# Editing a nanobody against a Cryobacterium DUF222 protein

The nanobody covered a mostly helical surface near the C-terminal end of the target sequence, where alanines, threonines and leucines lay beside a glutamate and a trailing loop. The target was a DUF222 domain-containing protein from Cryobacterium.

Target sequence: MTNLLEHPAADAAPGSSAAAWAVAELQALATGLAGALRCSVVGGFDDDGLLQVTTAVEVLGRRVDALRVATAAEVANRSRPELGTGRLSARRGCRTPGELLERVTLVSGPTAQRRMRLGRQLRTGRSLTGEPLPPLFPATAISLATGAIGIDTADAILTALTPTLRCTDLDSVQAAETELVAAATGTSSETPVPASA

Starting nanobody: QVQLVESGGGLVQAGGSLRLSCTASGRTDGILMMAWFRQAPGKERDRVSAIIVEGSPTWYHDSVKGRFTISRDNAKNTVYLQMNSLKPEDTAVYYCAALVLSEKNPLSFNYYWGQGTQVTVSS

Computed backbone of the complex, before any changes:
């Protein structure tokens, strides 16, 4: 682990130079993508090439969607009501983090709400002592972050499992989560234990 | 608690099609995912396709992608596997499986399996 990867930064806000670097990198990627593939050339691909490009675009889009969810989650976290007038949304003249996201990204209200909802369920939290807490749905969080599943599949898994948390313990829900992620990604699943008669 | 009954297997020539059906009965309200597996003689059982009930995301093994389609009829608690452009290497016993939230105390998630249906693809 390098010093930057040991993450004393997990205890401190990123510096403005770190965010500026990330923005510059994202802008360079967007410029590179526009140069590599324009929408106007898509019609010239043969069928197999079109489907290969469609798949590659989906892989890239999944990585972007993971970041959209993660940034929405952090905006919401810094806009918690208990922070009062110090919360991020209030300091930027917005009533809610959803309004702030809409203003910054120009997405619809429902899109902003979906990103924040998924982000809350998939983000790493903090204990009172500052230790990282695992996300409620760790298998889904990892799979979304790596692009192994898309946001629609992540949402489907969380929607299916969230109500079961009131009926059974977290370990059992996370075991089922692991099975759903395995099915969605095509990873090998161990032969399941047969149901008791 | 959940019973799965497959149908639709049989003998077909290479290049042909079959449609498998799997109907779930019993305590079906806890089904989270349904899947098709297959097992050829001397081989391990492999997942061929799966569908998550919520939102209907689907997955396919690379060997069947583009030829097989999984679908679900919510009203009938039935999942289908449309198998087109069949090859001799698709010959296997096909099993329906479901991942189900059990209502036994304590609650748990269990797999249930059908008895299987034979698919034979002749060259």
């Amino acid at each position: 682990m390098t010093n930057l990867l040991e993450h004393p930064a997990a205890d401190a806000a990123p510096g403005s130079s770190a965010a500026a670097w990330a923005v510059a990198e994202l802008q360079a990627l967007a410029t590179g993508l526009a140069g590599a593939l324009r929408c106007s050339v898509v019609g010239g691909f043969d069928d197999d090439g079109l489907l290969q490009v469609t798949t590659a675009v989906e892989v890239l889009g999944r990585r972007v969607d993971a970041l959209r969810v993660a940034t929405a989650a952090e905006v919401a976290n810094r806009s918690r009501p208990e922070l009062g007038t110090g919360r991020l949304s209030a300091r930027r003249g917005c009533r809610t983090p959803g309004e702030l996201l809409e203003r910054v990204t120009l997405v619809s209200g429902p899109t902003a709400q979906r990103r924040m909802r998924l982000g809350r369920q998939l983000r790493t939290g903090r204990s009172l002592t500052g230790e990282p807490l695992p996300p409620l749905f760790p298998a889904t969080a990892i799979s979304l972050a790596t692009g192994a599943i898309g946001i629609d599949t992540a949402d489907a898994i969380l929607t299916a499992l969230t109500p079961t948390l009131r009926c059974t313990d977290l370990d059992s829900v996370q075991a089922a989560e692991t099975e759903l992620v395995a099915a969605a990604t095509g990873t090998s699943s161990e032969t399941p234990v047969p149901a008791s008669a | 608690q959940v019973q799965l009954v497959e149908s639709g297997g049989g003998l077909v020539q290479a290049g042909g099609s079959l449609r498998l059906s799997c109907t779930a009965s019993g305590r079906t309200d806890g089904i989270l995912m349904m899947a098709w597996f297959r097992q050829a003689p001397g081989k391990e059982r492999d997942r061929v396709s799966a569908i998550i009930v919520e939102g209907s995301p689907t997955w396919y093994h690379d060997s069947v992608k583009g030829r097989f389609t999984i679908s679900r009829d919510n009203a009938k608690n039935t999942v289908y596997l449309q198998m087109n452009s069949l090859k001799p290497e698709d010959t296997a016993v096909y099993y329906c499986a479901a991942l189900v939230l059990s209502e036994k105390n304590p609650l748990s998630f269990n797999y249930y399996w059908g008895q299987g249906t034979q698919v034979t693809v002749s060259s």

Nothing was measured in the lab: the structures and the effect of every edit came from computer prediction. Numbering is sequential along each chain and follows no antibody scheme. Each mutant was made from, and compared with, the best design so far, called the parent sequence.

## 1. L32E/L107F

L32E/L107F was predicted to bind far worse. Leu32 in CDR1 had grazed target Leu161, Ala176 and Leu180, while Leu107 in CDR3 had rested against target Cys167 and Thr168. The mutant could not be placed reliably. Either a charge near nonpolar residues or the bulkier ring may have been responsible.

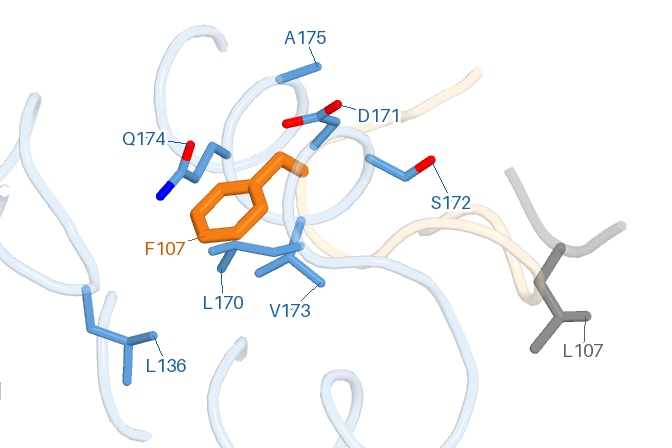
L107F overlaid on the parent pose near target Asp171, Ser172 and Val173, with the old side chain gray, the new one orange and target residues blue. Dashes in these pictures mark polar contacts in a single prediction; some don't hold up in repeat predictions, and the text doesn't count them.

## 2. L99R

L99R gave a large predicted loss. Leu99 in CDR3 had lain against target Glu179 and Leu180, and no dependable pose emerged with arginine. Although arginine can pair with glutamate, this spot probably needed a compact, nonpolar side chain.

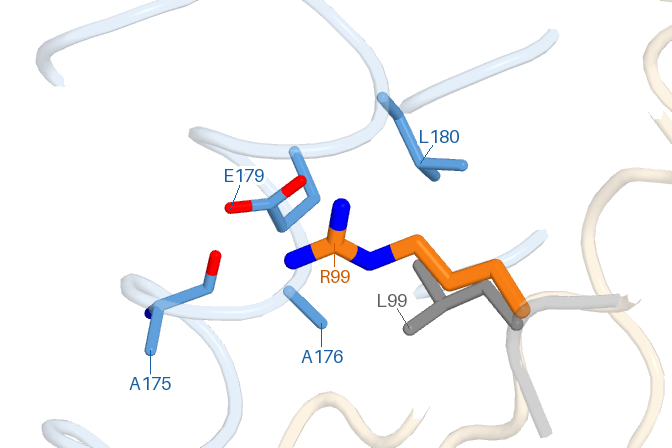
L99R overlaid on the parent pose near target Ala176, Glu179 and Leu180.

## 3. L107K/N110D/Y111V

L107K/N110D/Y111V underperformed badly in silico, leaving the binding mode uncertain. Within CDR3, Leu107 had contacted target Cys167 and Thr168, Tyr111 had hydrogen-bonded to target Glu179, and Asn110 had lacked a steady partner. Valine cannot supply that side-chain bond, but the three effects could not be separated.

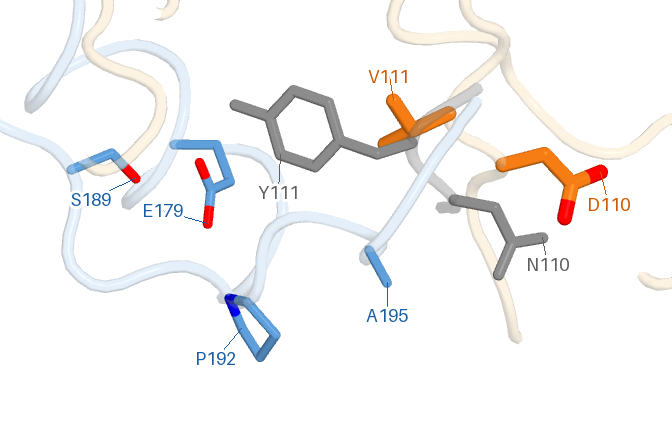
Y111V and N110D with target Glu179, Ser189 and Pro192.

## 4. L32R

L32R was predicted to weaken binding greatly. Leu32's light contact with target Leu161, Ala176 and Leu180 gave way to a complex too uncertain to interpret. Together with mutant 1, this suggested that the nonpolar patch tolerated a nearby charge poorly.

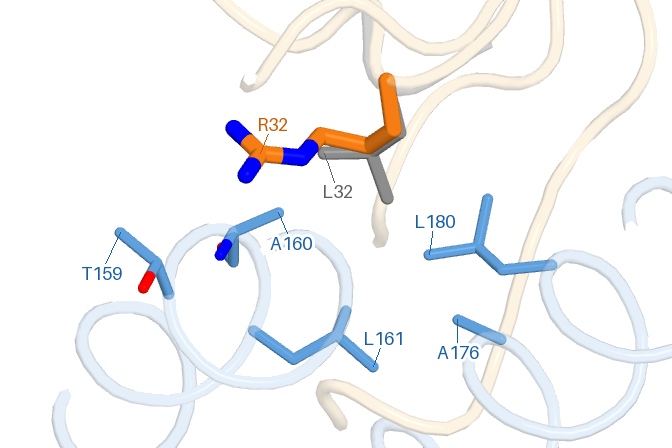
L32R overlaid on the parent pose near target Leu161, Ala176 and Leu180.

## 5. Y111E

A large predicted loss followed Y111E, and the nanobody had no reliable placement. Its Tyr111 had both leaned on and hydrogen-bonded to target Glu179. Glutamate removed the ring and the hydroxyl donor, and probably repelled the target's carboxylate.

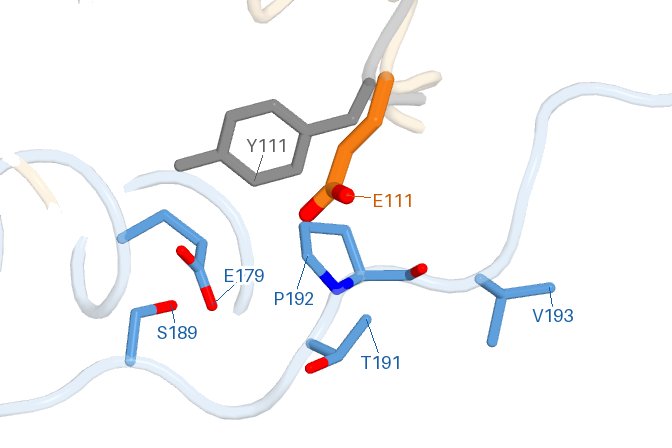
Y111E overlaid on the parent pose near target Glu179 and Pro192.

## 6. Y112I

Y112I was predicted to bind better and was carried forward. Neither side chain at this CDR3 position touched the target steadily, so direct contacts did not explain the gain. Elsewhere, binder Leu32 gained target Ala160 and framework Arg45 reached target Val193 and Pro194, while binder Leu107 lost its packing against target Cys167 and Thr168.

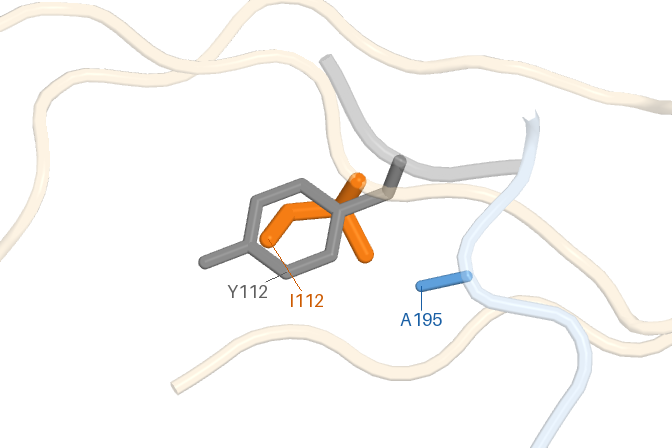
Y112I with target Ala195.

## 7. P57Q/S108T

P57Q/S108T outperformed the parent sequence in silico, and both edits were kept. In CDR2, Pro57 had only brushed target Thr153 and Ala156, whereas Gln57 settled against Ala156. Thr108 in CDR3, like the serine, skimmed target Thr168 and Ser172. Binder Trp59 also gained target Leu180. Glutamine's reach may have helped, though neither edit was tested alone.

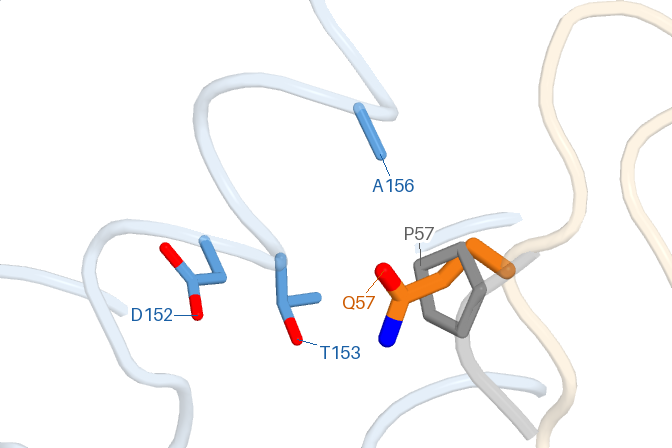
P57Q with target Asp152, Thr153 and Ala156.

## 8. L32F/M33D/Q57H

L32F/M33D/Q57H was predicted to bind much worse and yielded no trustworthy pose. Binder Leu32 had contacted target Ala160, Leu161 and Leu180, its neighbor Met33 had shared Leu180, and binder Gln57 had met target Ala156. Aspartate facing a leucine was a plausible cause, but either new ring could also have fitted poorly.

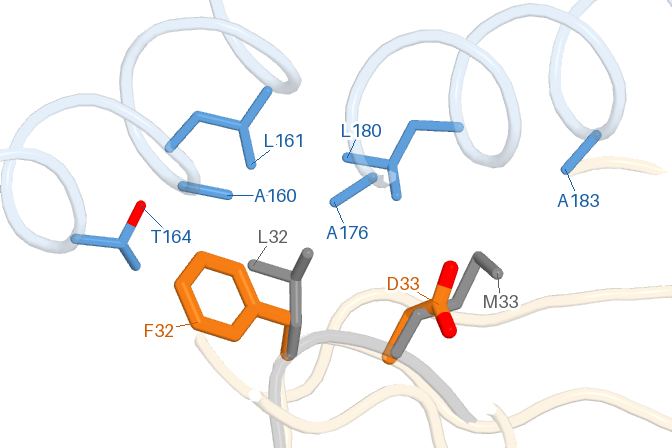
L32F and M33D overlaid on the parent pose near target Ala160, Leu161 and Leu180.

## 9. L32V

L32V left predicted binding about the same and was not kept. The shorter valine gave up target Leu161 and Leu180 and scarcely reached Ala160, while binder Met33 gained target Ala183 and binder Leu101 gained target Thr164. Close packing at position 32 thus seemed dispensable, at least with a small nonpolar replacement.

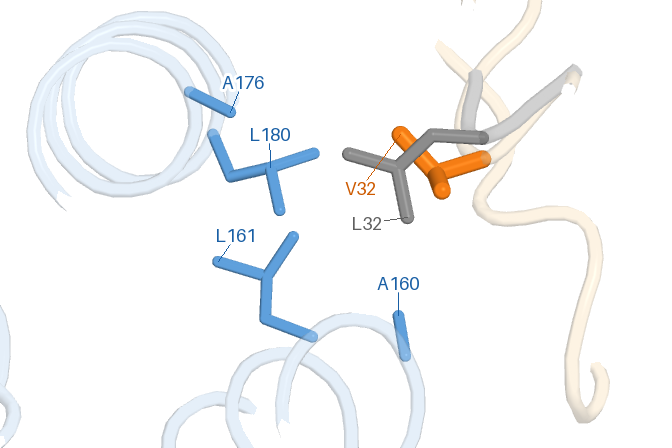
L32V with target Ala160, Leu161 and Leu180.

## 10. F109H

F109H was predicted to weaken binding sharply. Phe109 in CDR3 had sat against target Thr164 and Ala176, with a backbone hydrogen bond to Ser172. In the mutant's shifted pose, His109 only grazed target Glu190 and Pro192. The smaller, more polar ring probably suited the helical surface less well.

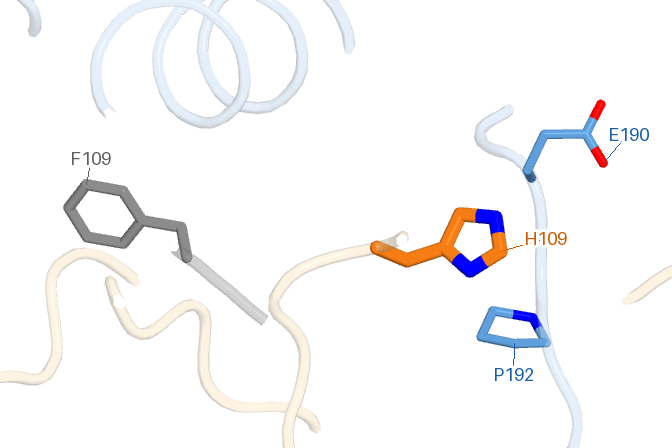
F109H near target Glu190 and Pro192, with the parent overlaid on the new pose.

## 11. I52V/L107I/Y111H

I52V/L107I/Y111H brought a large predicted loss, with no credible placement. Previously, Ile52 in CDR2 had touched target Ala156, the backbone of binder Leu107 had hydrogen-bonded to target Thr168 and Ser172, and binder Tyr111 had bonded to target Glu179. Losing the tyrosine was a likely contributor, given mutant 5, although it was not isolated here.

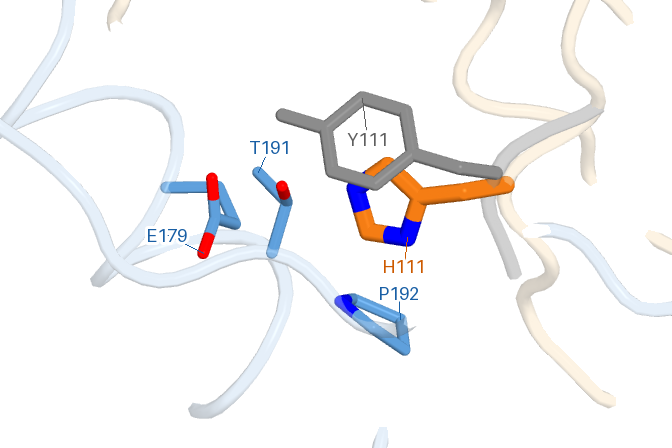
Y111H overlaid on the parent pose near target Glu179, Thr191 and Pro192.

## 12. L101F/L107I/I112Y

L101F/L107I/I112Y was predicted to strengthen binding and became the parent sequence. In CDR3, Leu101 had touched target Thr168, whereas Phe101 lay against Thr164 and Cys167. Binder position 107 traded its backbone hydrogen bonds for packing against target Cys167. The restored Tyr112, undoing mutant 6, still had no steady partner.

Binder Met33 and Ala50 gained target Ala183 and binder Ile52 gained target Ile157, while Leu32 in CDR1 lost its packing. The nonpolar surfaces may have fitted better overall, but no single edit could be credited.

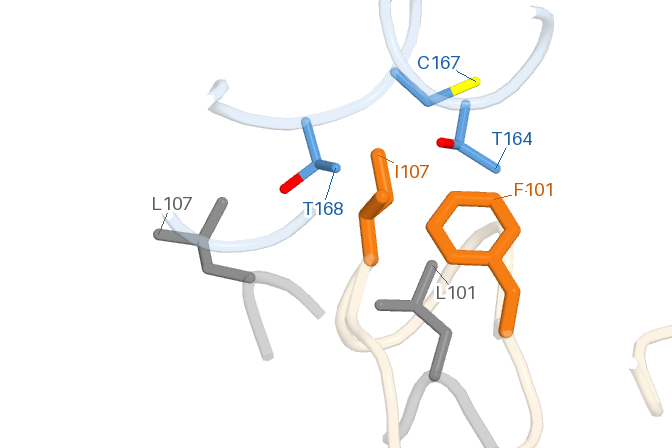
L107I and L101F near target Thr164, Cys167 and Thr168, with the parent overlaid on the new pose.

## 13. A50P

A50P underperformed by a wide margin in silico. Both residues at this CDR2 position touched target Ala183, so that contact did not explain the result. Binder Gln57 lost its hydrogen bond to target Thr153, and binder Trp59 lost target Thr185. Proline, which lacks a backbone NH, may have distorted the strand supporting them.

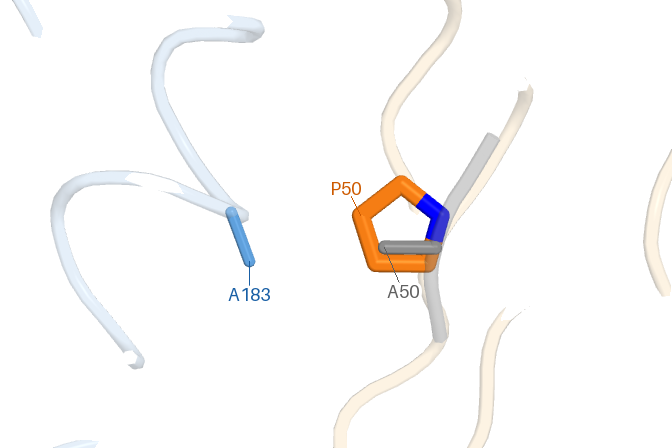
A50P with target Ala183.

## 14. F109L/Y112H

F109L/Y112H was predicted to bind worse. Binder Phe109 had spanned target Leu161, Thr164, Ser172, Val173 and Ala176, whereas leucine met Ala175, Ala176 and Val193. Binder position 112 remained without steady contact. Losing the ring was the likelier cause, though mutant 6 had shown that position 112 could matter indirectly.

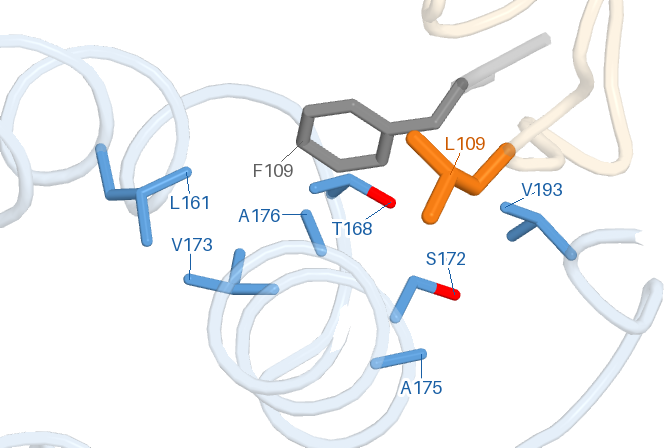
F109L with target Leu161, Val173, Ala175, Ala176 and Val193.

## 15. I52E/E54L/F109Y

I52E/E54L/F109Y produced a large predicted loss and an unresolved binding mode. In CDR2, Ile52 had contacted target Ile157 and Leu180, and Glu54 had contacted target Ala156 and Thr159. A charge at binder position 52, or a hydroxyl where Phe109 had nestled by target Leu161 and Val173, may have been costly to bury. The effects could not be told apart.

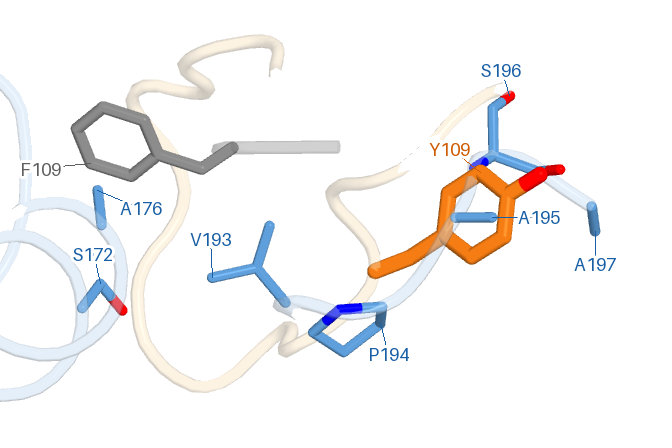
F109Y overlaid on the parent pose near target Ser172, Ala176 and Val193.

## 16. E54D

E54D made little difference in silico and was not carried forward. The shorter aspartate lost target Ala156 and Thr159, and the pose shifted. Binder Ile52 left target Leu180 and gained Ala156 and Ala160, while framework Arg47 formed a salt bridge with target Glu179. These gains and losses may have roughly cancelled.

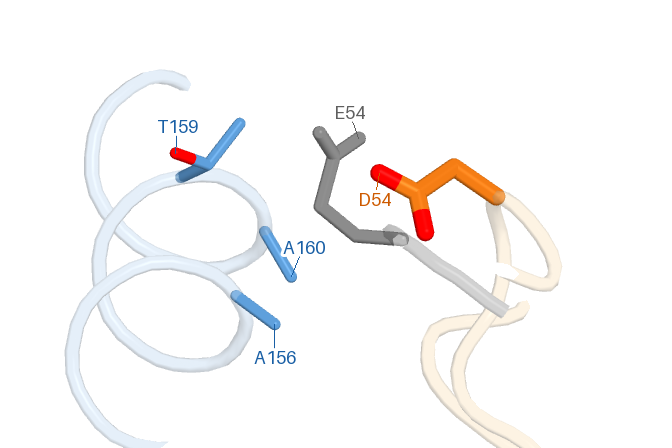
E54D with target Ala156, Thr159 and Ala160.

## 17. F109V

F109V was predicted to bind far worse. In a shifted pose, valine touched target Ser172, Ala175 and Ala176 but no longer reached Leu161, Thr164 or Val173. Nonpolar character alone was apparently insufficient without the breadth of the phenyl ring.

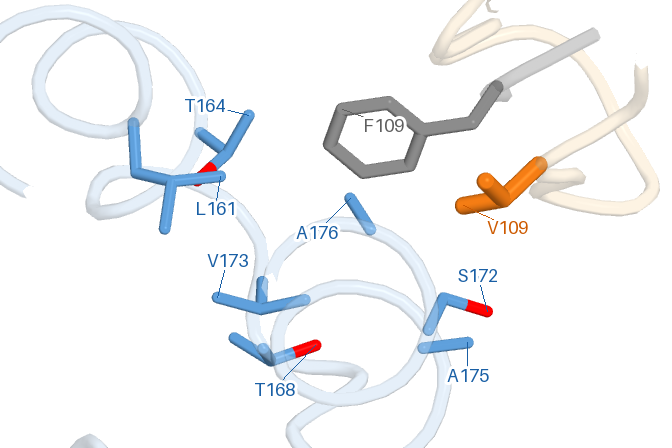
F109V with target Leu161, Thr164, Ser172, Val173 and Ala176.

## The final design

Mutant 12 was the best overall, differing from the start by P57Q/L101F/L107I/S108T. It was predicted to bind far better than the starting nanobody, and its interface was modelled with confidence.

Final sequence: QVQLVESGGGLVQAGGSLRLSCTASGRTDGILMMAWFRQAPGKERDRVSAIIVEGSQTWYHDSVKGRFTISRDNAKNTVYLQMNSLKPEDTAVYYCAALVFSEKNPITFNYYWGQGTQVTVSS

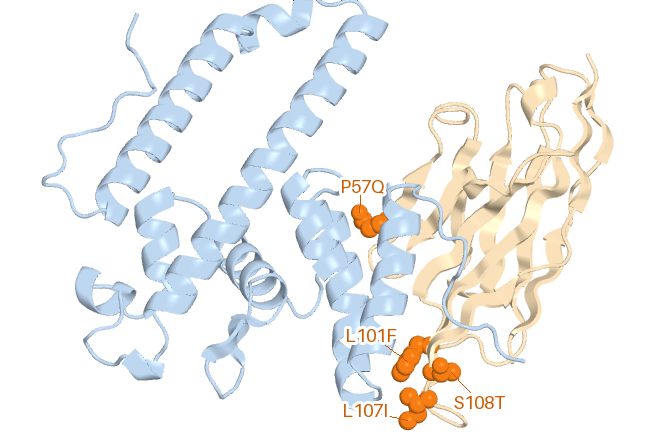
The whole final complex, with the target pale blue, the binder pale orange and side chains that differ from the start as orange spheres.

## What this target wants from a binder

The predictions favored broad nonpolar coverage of the target's helices. Single edits gave the clearest support to three CDR3 residues: Phe109, with its ring spanning target Leu161, Thr164, Val173 and Ala176; Leu99, against target Leu180; and Tyr111, beside target Glu179.

In the favored design, binder Met33, Ala50, Ile52 and Trp59 together covered target Ile157, Leu180 and the stretch around Ala183, while framework Arg47 hydrogen-bonded to the target backbone at Ala182 and Thr187. Nonpolar Phe101 and Ile107 on the binder met target Cys167, and its polar Gln57 reached target Thr153, although these three were favored only within combined edits. Binder positions 32 and 54 tolerated shorter side chains of similar chemistry.

The predictions disfavored charge at binder positions 32 and 99, an acid at 111, proline at 50, and a smaller or more polar side chain at 109.